Designing a minibinder against ribosome-binding factor A

The target was ribosome-binding factor A from Fokinia, a member of a bacterial protein family that helps the small ribosomal subunit mature.

Target sequence: MYNHYFKGQAPSNRQAMLAKAIRNEIALLAVRGELLEYGISGEEVTITGSNISRDLKNASVFVHINNFLNSKDSKENGNSAPYDLLLKNFENAKHFIRSKICAAMSMRYVPQLYFKRDHSIDALHEIDVVIRSLSN

The starting binder had 63 residues, arranged as two helices joined by a loop.

Starting sequence: DELKEELLELAYKIKNLHKQIEDEMEKYSGYGGHSPKVDDLYKEFYEAIKAFRKLKKEYEKEQ

Backbone model:
């Protein structure tokens, strides 16, 4: 099925398509339970996006813990230990993930993967504080 | 203060984008499905957050 949001353009469009495909493959691995042995639960983790460098050698992959704002750890002293553990687990799974991307996309070279916390949750909290302080 | 109003407008825009993302993801039932619309919304969401943080720094300098 065609996606009308993508138009054929210069090489930067190819970068966007590759980043999107990498995010999708990692999300699929998580949902299918293939990352469970690495401590990564597809029901508790969302792969929110990825960016690829202009030379196509490096990809940043953004991850989010679904219940983080409701956990005691997030509410106490801004504890980042759950994300430290999650990112370590993704680093341990890195070679497995790259091999699955390679196979699924028939690629000779899969970019190096750098897993990063998606800070959108922190931003939403920050935004709520600003609205409350500046409204009224 | 014009900067204050711009900051609030951007904050509400970001919250609206987040709600649109949640609504769009709900349509796909949450299983591994990919939506180009969700991807576009996330791009816009992150750019708005970047702009918000920059504007907030400017506001705080003036206080």
């Amino acid at each position: 099925m065609y996606n009308h949001y993508f138009k054929g353009q210069a090489p930067s469009n190819r970068q966007a398509m590759l980043a999107k495909a990498i995010r999708n493959e990692i999300a699929l691995l998580a949902v299918r339970g293939e990352l469970l042995e690495y401590g990564i639960s597809g029901e508790e983790v969302t792969i929110t996006g990825s960016n690829i460098s202009r030379d196509l050698k490096n990809a940043s992959v953004f991850v989010h813990i679904n219940n983080f704002l409701n956990s005691k750890d997030s509410k106490e002293n801004g504890n980042s230990a759950p994300y430290d553990l999650l990112l370590k687990n993704f680093e341990n799974a890195k070679h497995f993930i790259r091999s699955k991307i390679c196979a699924a996309m028939s690629m000779r070279y899969v970019p190096q993967l750098y897993f990063k916390r998606d800070h959108s949750i922190d931003a939403l909290h920050e935004i709520d504080v600003v609205i409350r302080s500046l409204s009224n | 203060d014009e900067l204050k109003e711009e900051l609030l407008e951007l904050a509400y825009k970001i919250k609206n984008l987040h709600k649109q993302i949640e609504d769009e993801m709900e349509k796909y039932s949450g299983y591994g499905g990919h939506s180009p619309k969700v991807d576009d919304l996330y791009k816009e969401f992150y750019e708005a957050i970047k702009a918000f943080r920059k504007l907030k720094k400017e506001y705080e300098k003036e206080q």

The site centered on a target helix running from about S120 to S135 and extended to a second helix bearing K20 and N24. Initially, binder L7, L8, A11, Y12, I14 and F52 gathered around target I127, V130, I131 and L134, while binder K15, R53 and K56 formed salt bridges with target D128 or E126.

All structures and binding outcomes here were computed, and none was measured. Each trial mutated the working design, the best binder so far, and was compared with it.

The first trial, H34Q in the binder's loop, was predicted to be harmless. Histidine had rested against target K20 and N24 and hydrogen bonded to N24, whereas glutamine found no stable partner and the binder shifted. Those contacts seemed dispensable, but with no gain the starting sequence remained the working design.

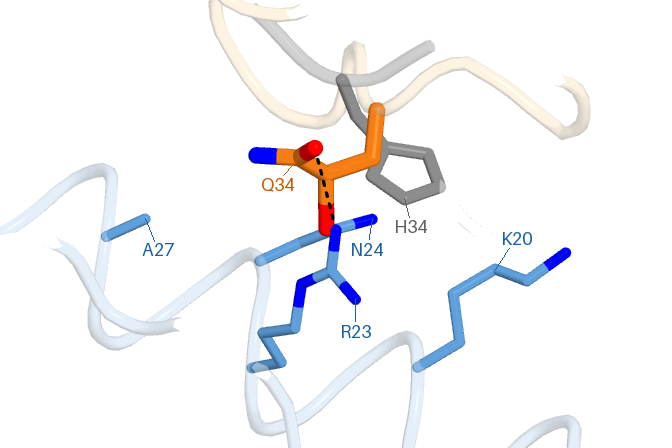
H34Q near target K20, R23, N24 and A27, with the old side chain gray, the new one orange and target residues blue. These views use one predicted model apiece and draw its polar contacts as dashes; some don't hold up in repeat predictions, and the text doesn't count them.

A11G, in the first helix, was predicted to be tolerated. Alanine's methyl group had touched target I131, while glycine only grazed I127 and I131 as the binder moved. The methyl apparently mattered little, and the mutation was not kept.

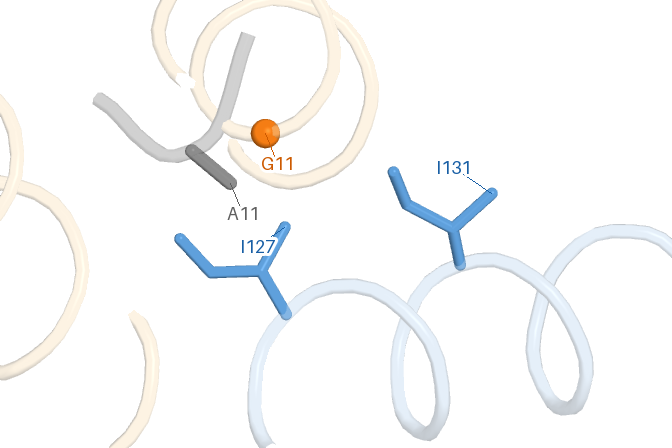
A11G beside target I127 and I131.

P36R, at the start of the second helix, left predicted binding about the same. Proline had brushed target K20, and arginine made no lasting contact. Binder K15 picked up target I131, but the working design stayed as it was.

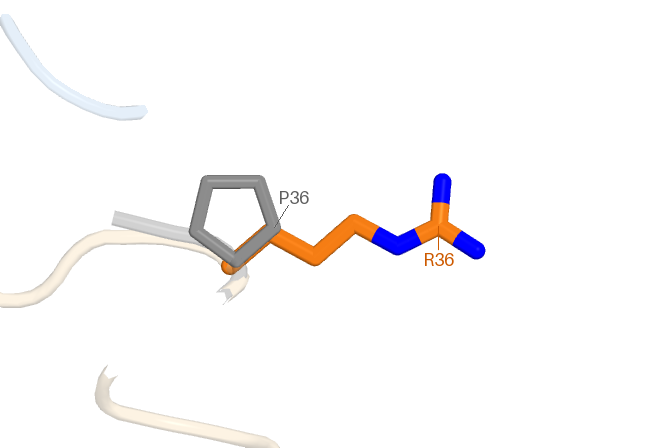
P36R, with the old binder overlaid on the new pose and no target residue close enough to draw.

Y31I was predicted to be harmless and was set aside. Tyrosine and isoleucine both merely skimmed target V31, so this loop position had little to lose at that stage.

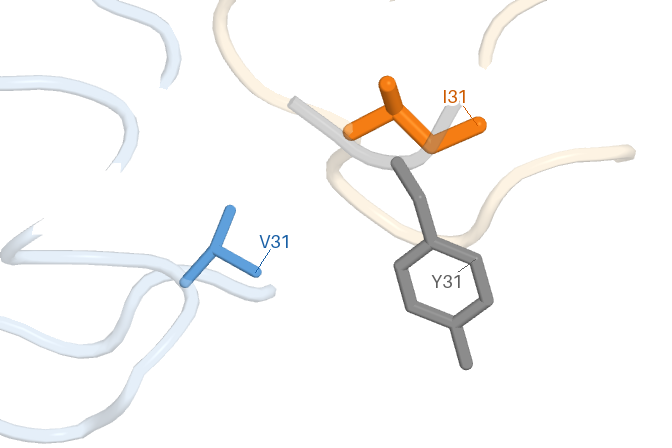
Y31I next to target V31.

D39H, in the second helix, was predicted to improve binding. Aspartate had hardly reached target K20, but histidine lay against both K20 and R23. The binder shifted, and its Y31 and H34 settled against target V31. An acid might seem the natural partner for basic residues, yet lysine and arginine also have long hydrocarbon stems, which probably suited the flat ring. D39H entered the working design.

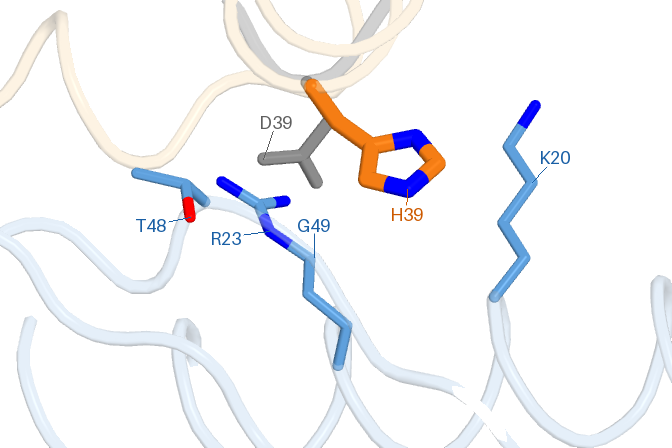
D39H with target K20, R23, T48 and G49, the old binder overlaid on the new pose.

The same swap next door, D40H, was predicted to be tolerated. Neither side chain held a contact with the target, and it was not adopted.

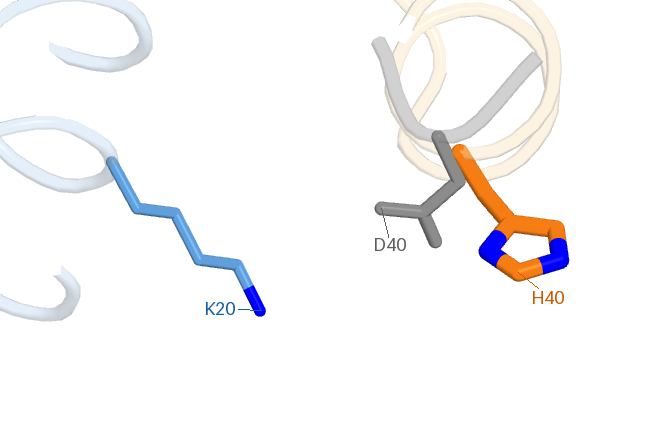
D40H near target K20.

With S29R, predicted binding was again about unchanged. This loop serine had grazed target E43, but arginine formed no persistent contact, despite its complementary charge. Serine stayed.

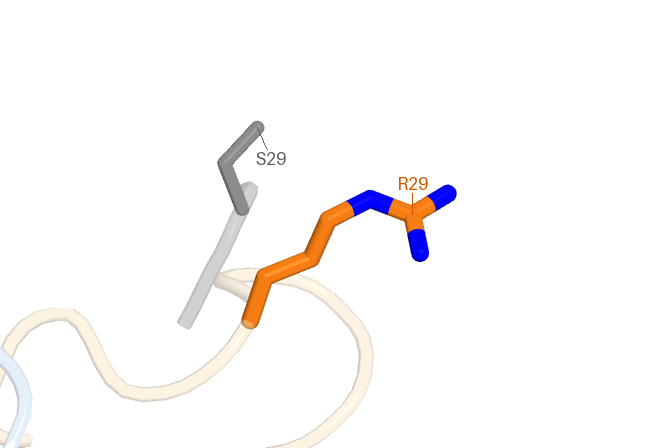
S29R, with no target residue close enough to draw.

E47H was predicted to be harmless. This second-helix position did not engage the target with either side chain, and glutamate was retained.

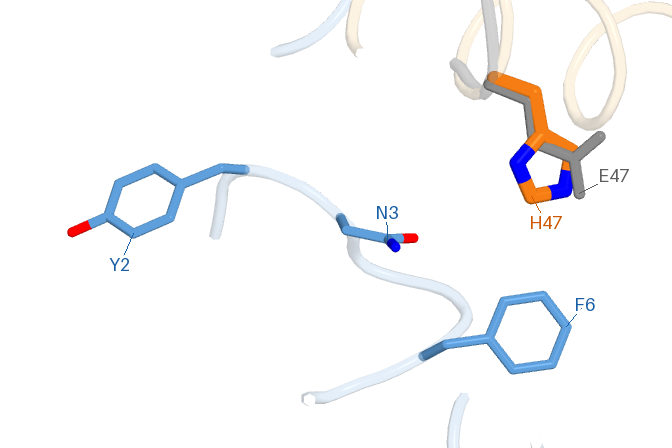
E47H with target Y2, N3 and F6.

Y59W, near the end of that helix, was predicted to be tolerated. Both rings leaned on target L134, so the larger one found no new partner and was not kept.

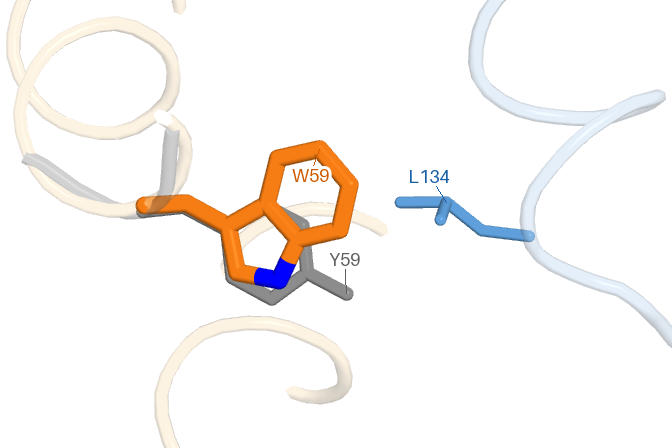
Y59W against target L134.

In the first helix, L8M made no appreciable difference to predicted binding. Methionine covered target I131 and L134 as leucine had, suggesting that either hydrophobic chain would do.

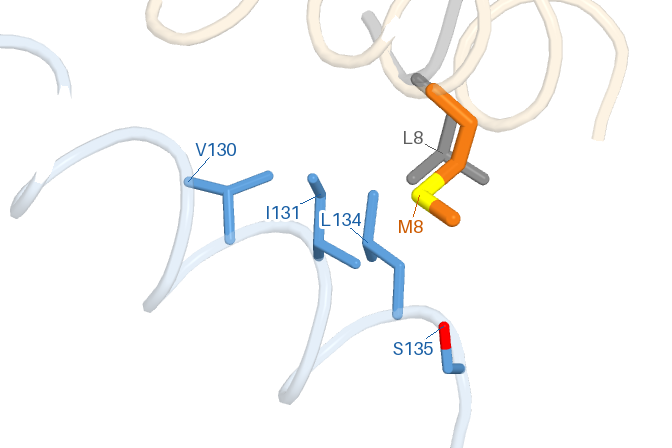
L8M with target V130, I131, L134 and S135.

L8F was predicted to be tolerated as well. The ring kept the same partners while other contacts were traded: binder Y46 and F52 gained target Y5 and I131, respectively, and binder L7, Y12 and K15 each lost hydrophobic contact. Leucine remained at position 8.

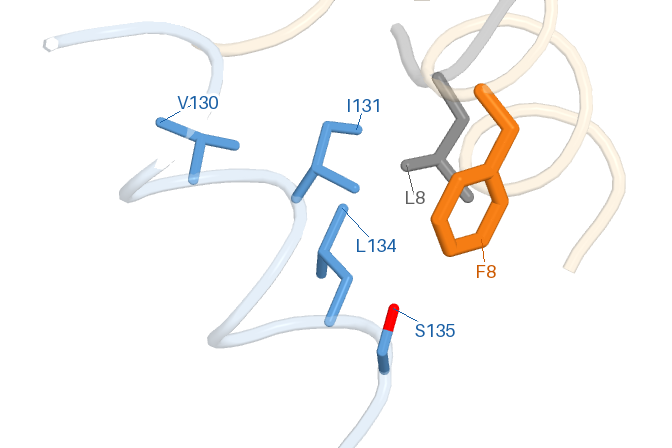
L8F with target V130, I131, L134 and S135.

A11G+Y46W+K50F was predicted to improve binding greatly. In the second helix, Y46 had been touching target S120, whereas tryptophan spread across H119, S120 and A123 and hydrogen bonded to S120. G11 gave up close contact with target I131, and position 50 had no stable partner before or after. Binder I49 gained target I127, while L7, K15 and F45 lost some contact.

The broad indole ring is a plausible explanation, especially as A11G alone had been neutral earlier, but neither Y46W nor K50F was tested separately. All three mutations joined the working design.

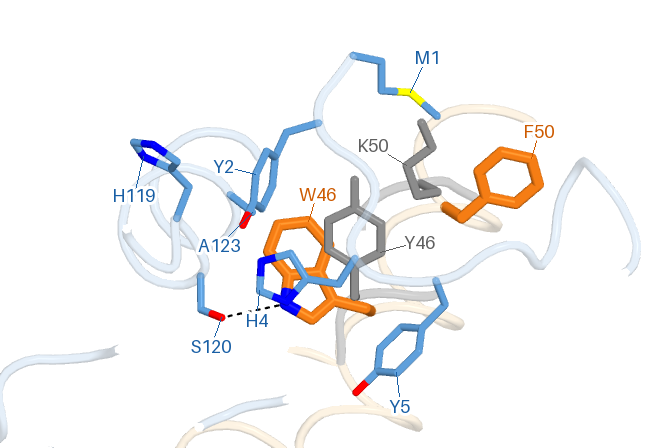
Y46W and K50F with target M1, Y2, H4, Y5, H119, S120 and A123.

Y31G+H34E+I49V was predicted to impair binding. By now the binder's loop was well engaged. Its Y31 lay across target V31, G42 and E43. Its H34 touched target A27, V31 and G42, hydrogen bonded through its backbone to R23, and bonded to the backbones of G42 and V45.

Glutamate kept only a faint touch on target V31, and glycine replaced the ring's contacts with a backbone hydrogen bond to target T46. The shorter V49 held target A123 but lost I127. Any of these losses could have contributed, and the set was dropped.

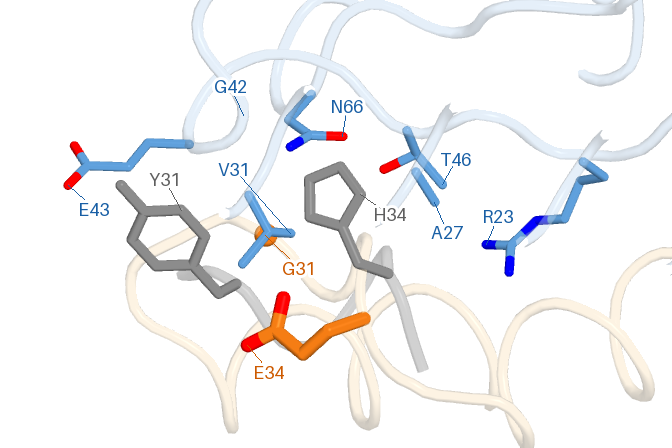
H34E and Y31G with target R23, A27, V31, G42, E43, T46 and N66.

L8V+H34Y+K43I was predicted to be highly damaging and was discarded. Tyrosine met target L28 in place of histidine's whole network, perhaps because it was too bulky for that niche, and binder Y31 lost target G42 and E43. V8 kept target L134 but no longer reached I131. Binder position 43, previously unengaged, gained target M1, evidently without making up for the rest.

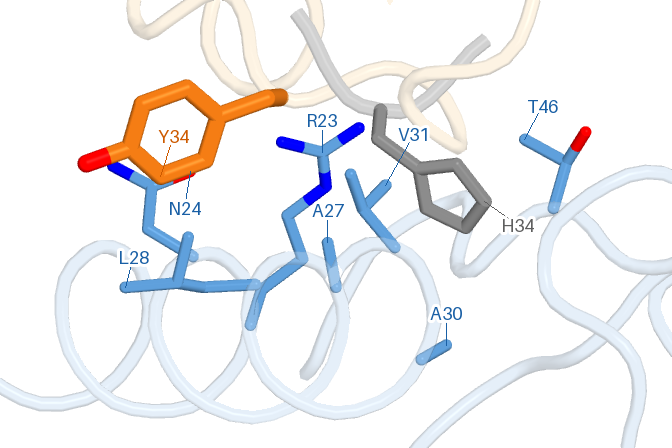
H34Y with target R23, N24, A27, L28, A30, V31 and T46.

For Y31L+V38L+W46F, the prediction was a large impairment of binding. L31 only skimmed target V31, and position 38 brushed target T46 with either side chain. F46, lacking tryptophan's ring NH, lost the hydrogen bond to target S120 and exchanged H119 and A123 for H4, Y5 and D118. Binder H34 also lost its hydrogen bonds, although it was not mutated. Disruption of the loop may therefore have mattered as much as the smaller ring. None of these mutations was kept.

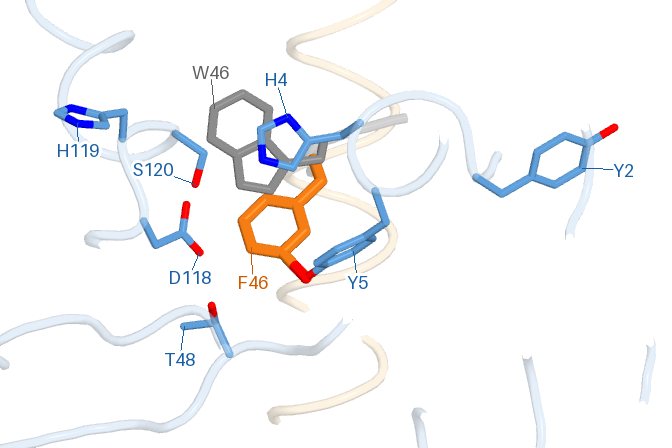
W46F with target Y2, H4, Y5, T48, D118, H119 and S120.

Y31H+D40N+I49M was predicted to be harmful. H31 retained just a slight touch on target G42, N40 lost aspartate's glancing contact with target K20, and binder H39 also let go of K20. Methionine added target E126 to isoleucine's A123 and I127. Losses in and near the loop may have outweighed the gains along the helices, and the working design stood.

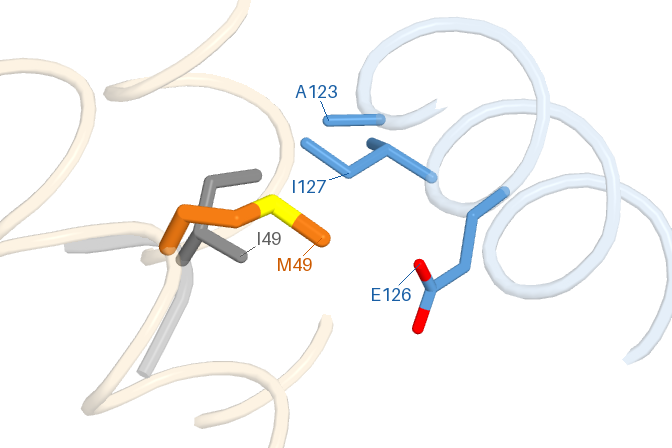
I49M with target A123, E126 and I127.

K43Q, in the second helix, was predicted to be harmless. Neither lysine nor glutamine had a regular target partner, and lysine stayed.

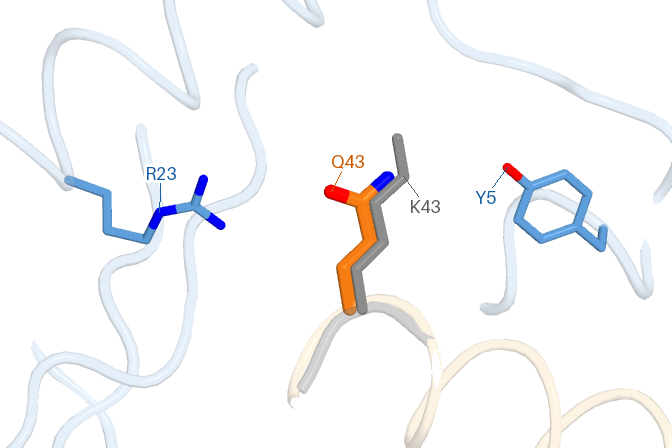
K43Q near target Y5 and R23.

H34Q, tried again on the current working design, was predicted to be advantageous. Glutamine gave up histidine's close fit against target G42 but kept A27, V31 and the hydrogen bonds to R23, G42 and V45. It added a bond to the backbone of target I47, and binder M25 reached target H64.

A flexible amide can both donate and accept hydrogen bonds, which suits exposed backbone. The same mutation had been neutral in the first trial, probably because the loop then sat elsewhere, away from these partners. This time it was carried forward.

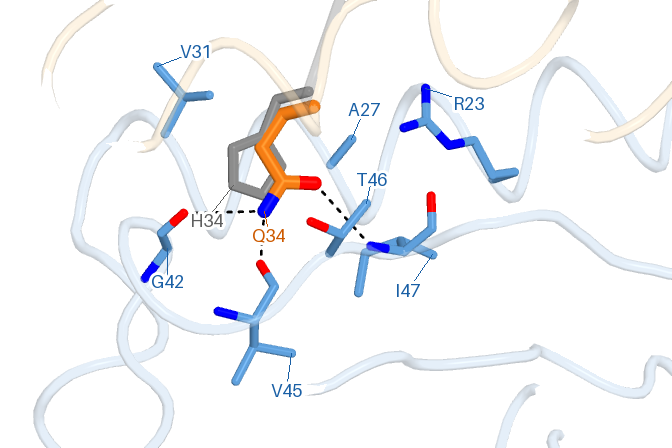
H34Q with target R23, A27, V31, G42, V45, T46 and I47.

L7I+G11D+Y31S was predicted to impair binding. I7 loosened leucine's contact with target L134, and S31 kept only a trace of tyrosine's contacts. D11 reached target I127 and I131 but put a negative charge beside that hydrophobic patch and close to target D128. Binder L8, H18 and M25 also lost contacts. Both repulsion and poorer fit are plausible causes, and the set was dropped.

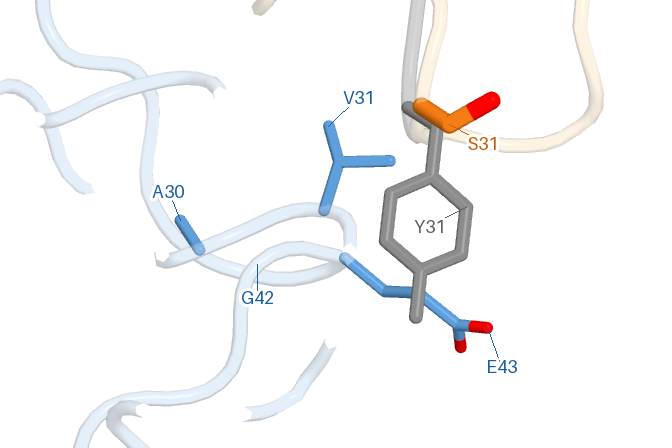
Y31S with target A30, V31, G42 and E43.

The best design overall carried A11G+H34Q+D39H+Y46W+K50F. It was predicted to bind far better than the start, with a confidently modeled interface.

Final sequence: DELKEELLELGYKIKNLHKQIEDEMEKYSGYGGQSPKVHDLYKEFWEAIFAFRKLKKEYEKEQ

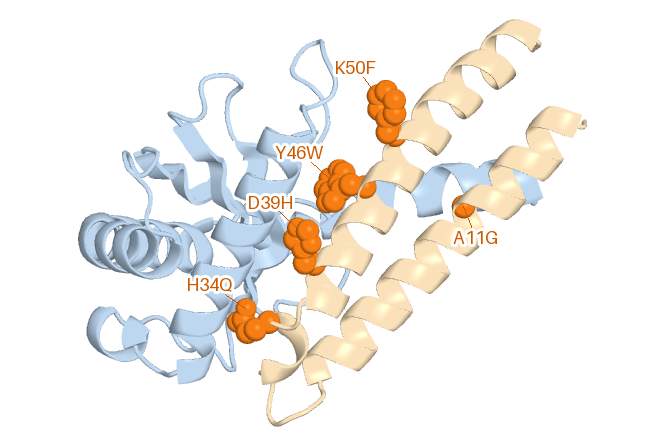
The final complex, with the target pale blue, the binder pale orange and side chains that differ from the start shown as orange spheres.

Along the target's S120 to S135 helix, the predictions favor hydrophobic cover from binder L7, L8, Y12, I14, F45, I49, F52 and Y59, flanked by salt bridges from binder K15 and R53 to target D128 and E126. Positions 8 and 59 accepted larger side chains without benefit. Tryptophan appears to suit position 46, covering target H4, H119, S120 and A123 in the final model, where binder F50 also met target Y2.

Around the loop, the predictions favor histidine at binder position 39 against target K20 and R23 and, once the loop is seated, glutamine at 34 to bond with the backbone of target G42, V45 and I47. Those two mutations have the clearest support, since each helped as a single change. Binder Y31 also seems worth keeping, because every later set that replaced it fared worse.

The predictions argue against glutamate or tyrosine at binder position 34, phenylalanine at 46, an acid at 11, and shorter side chains at 8 or 49, although each was tested only alongside other mutations. Single swaps at positions with little or no target contact mostly changed nothing.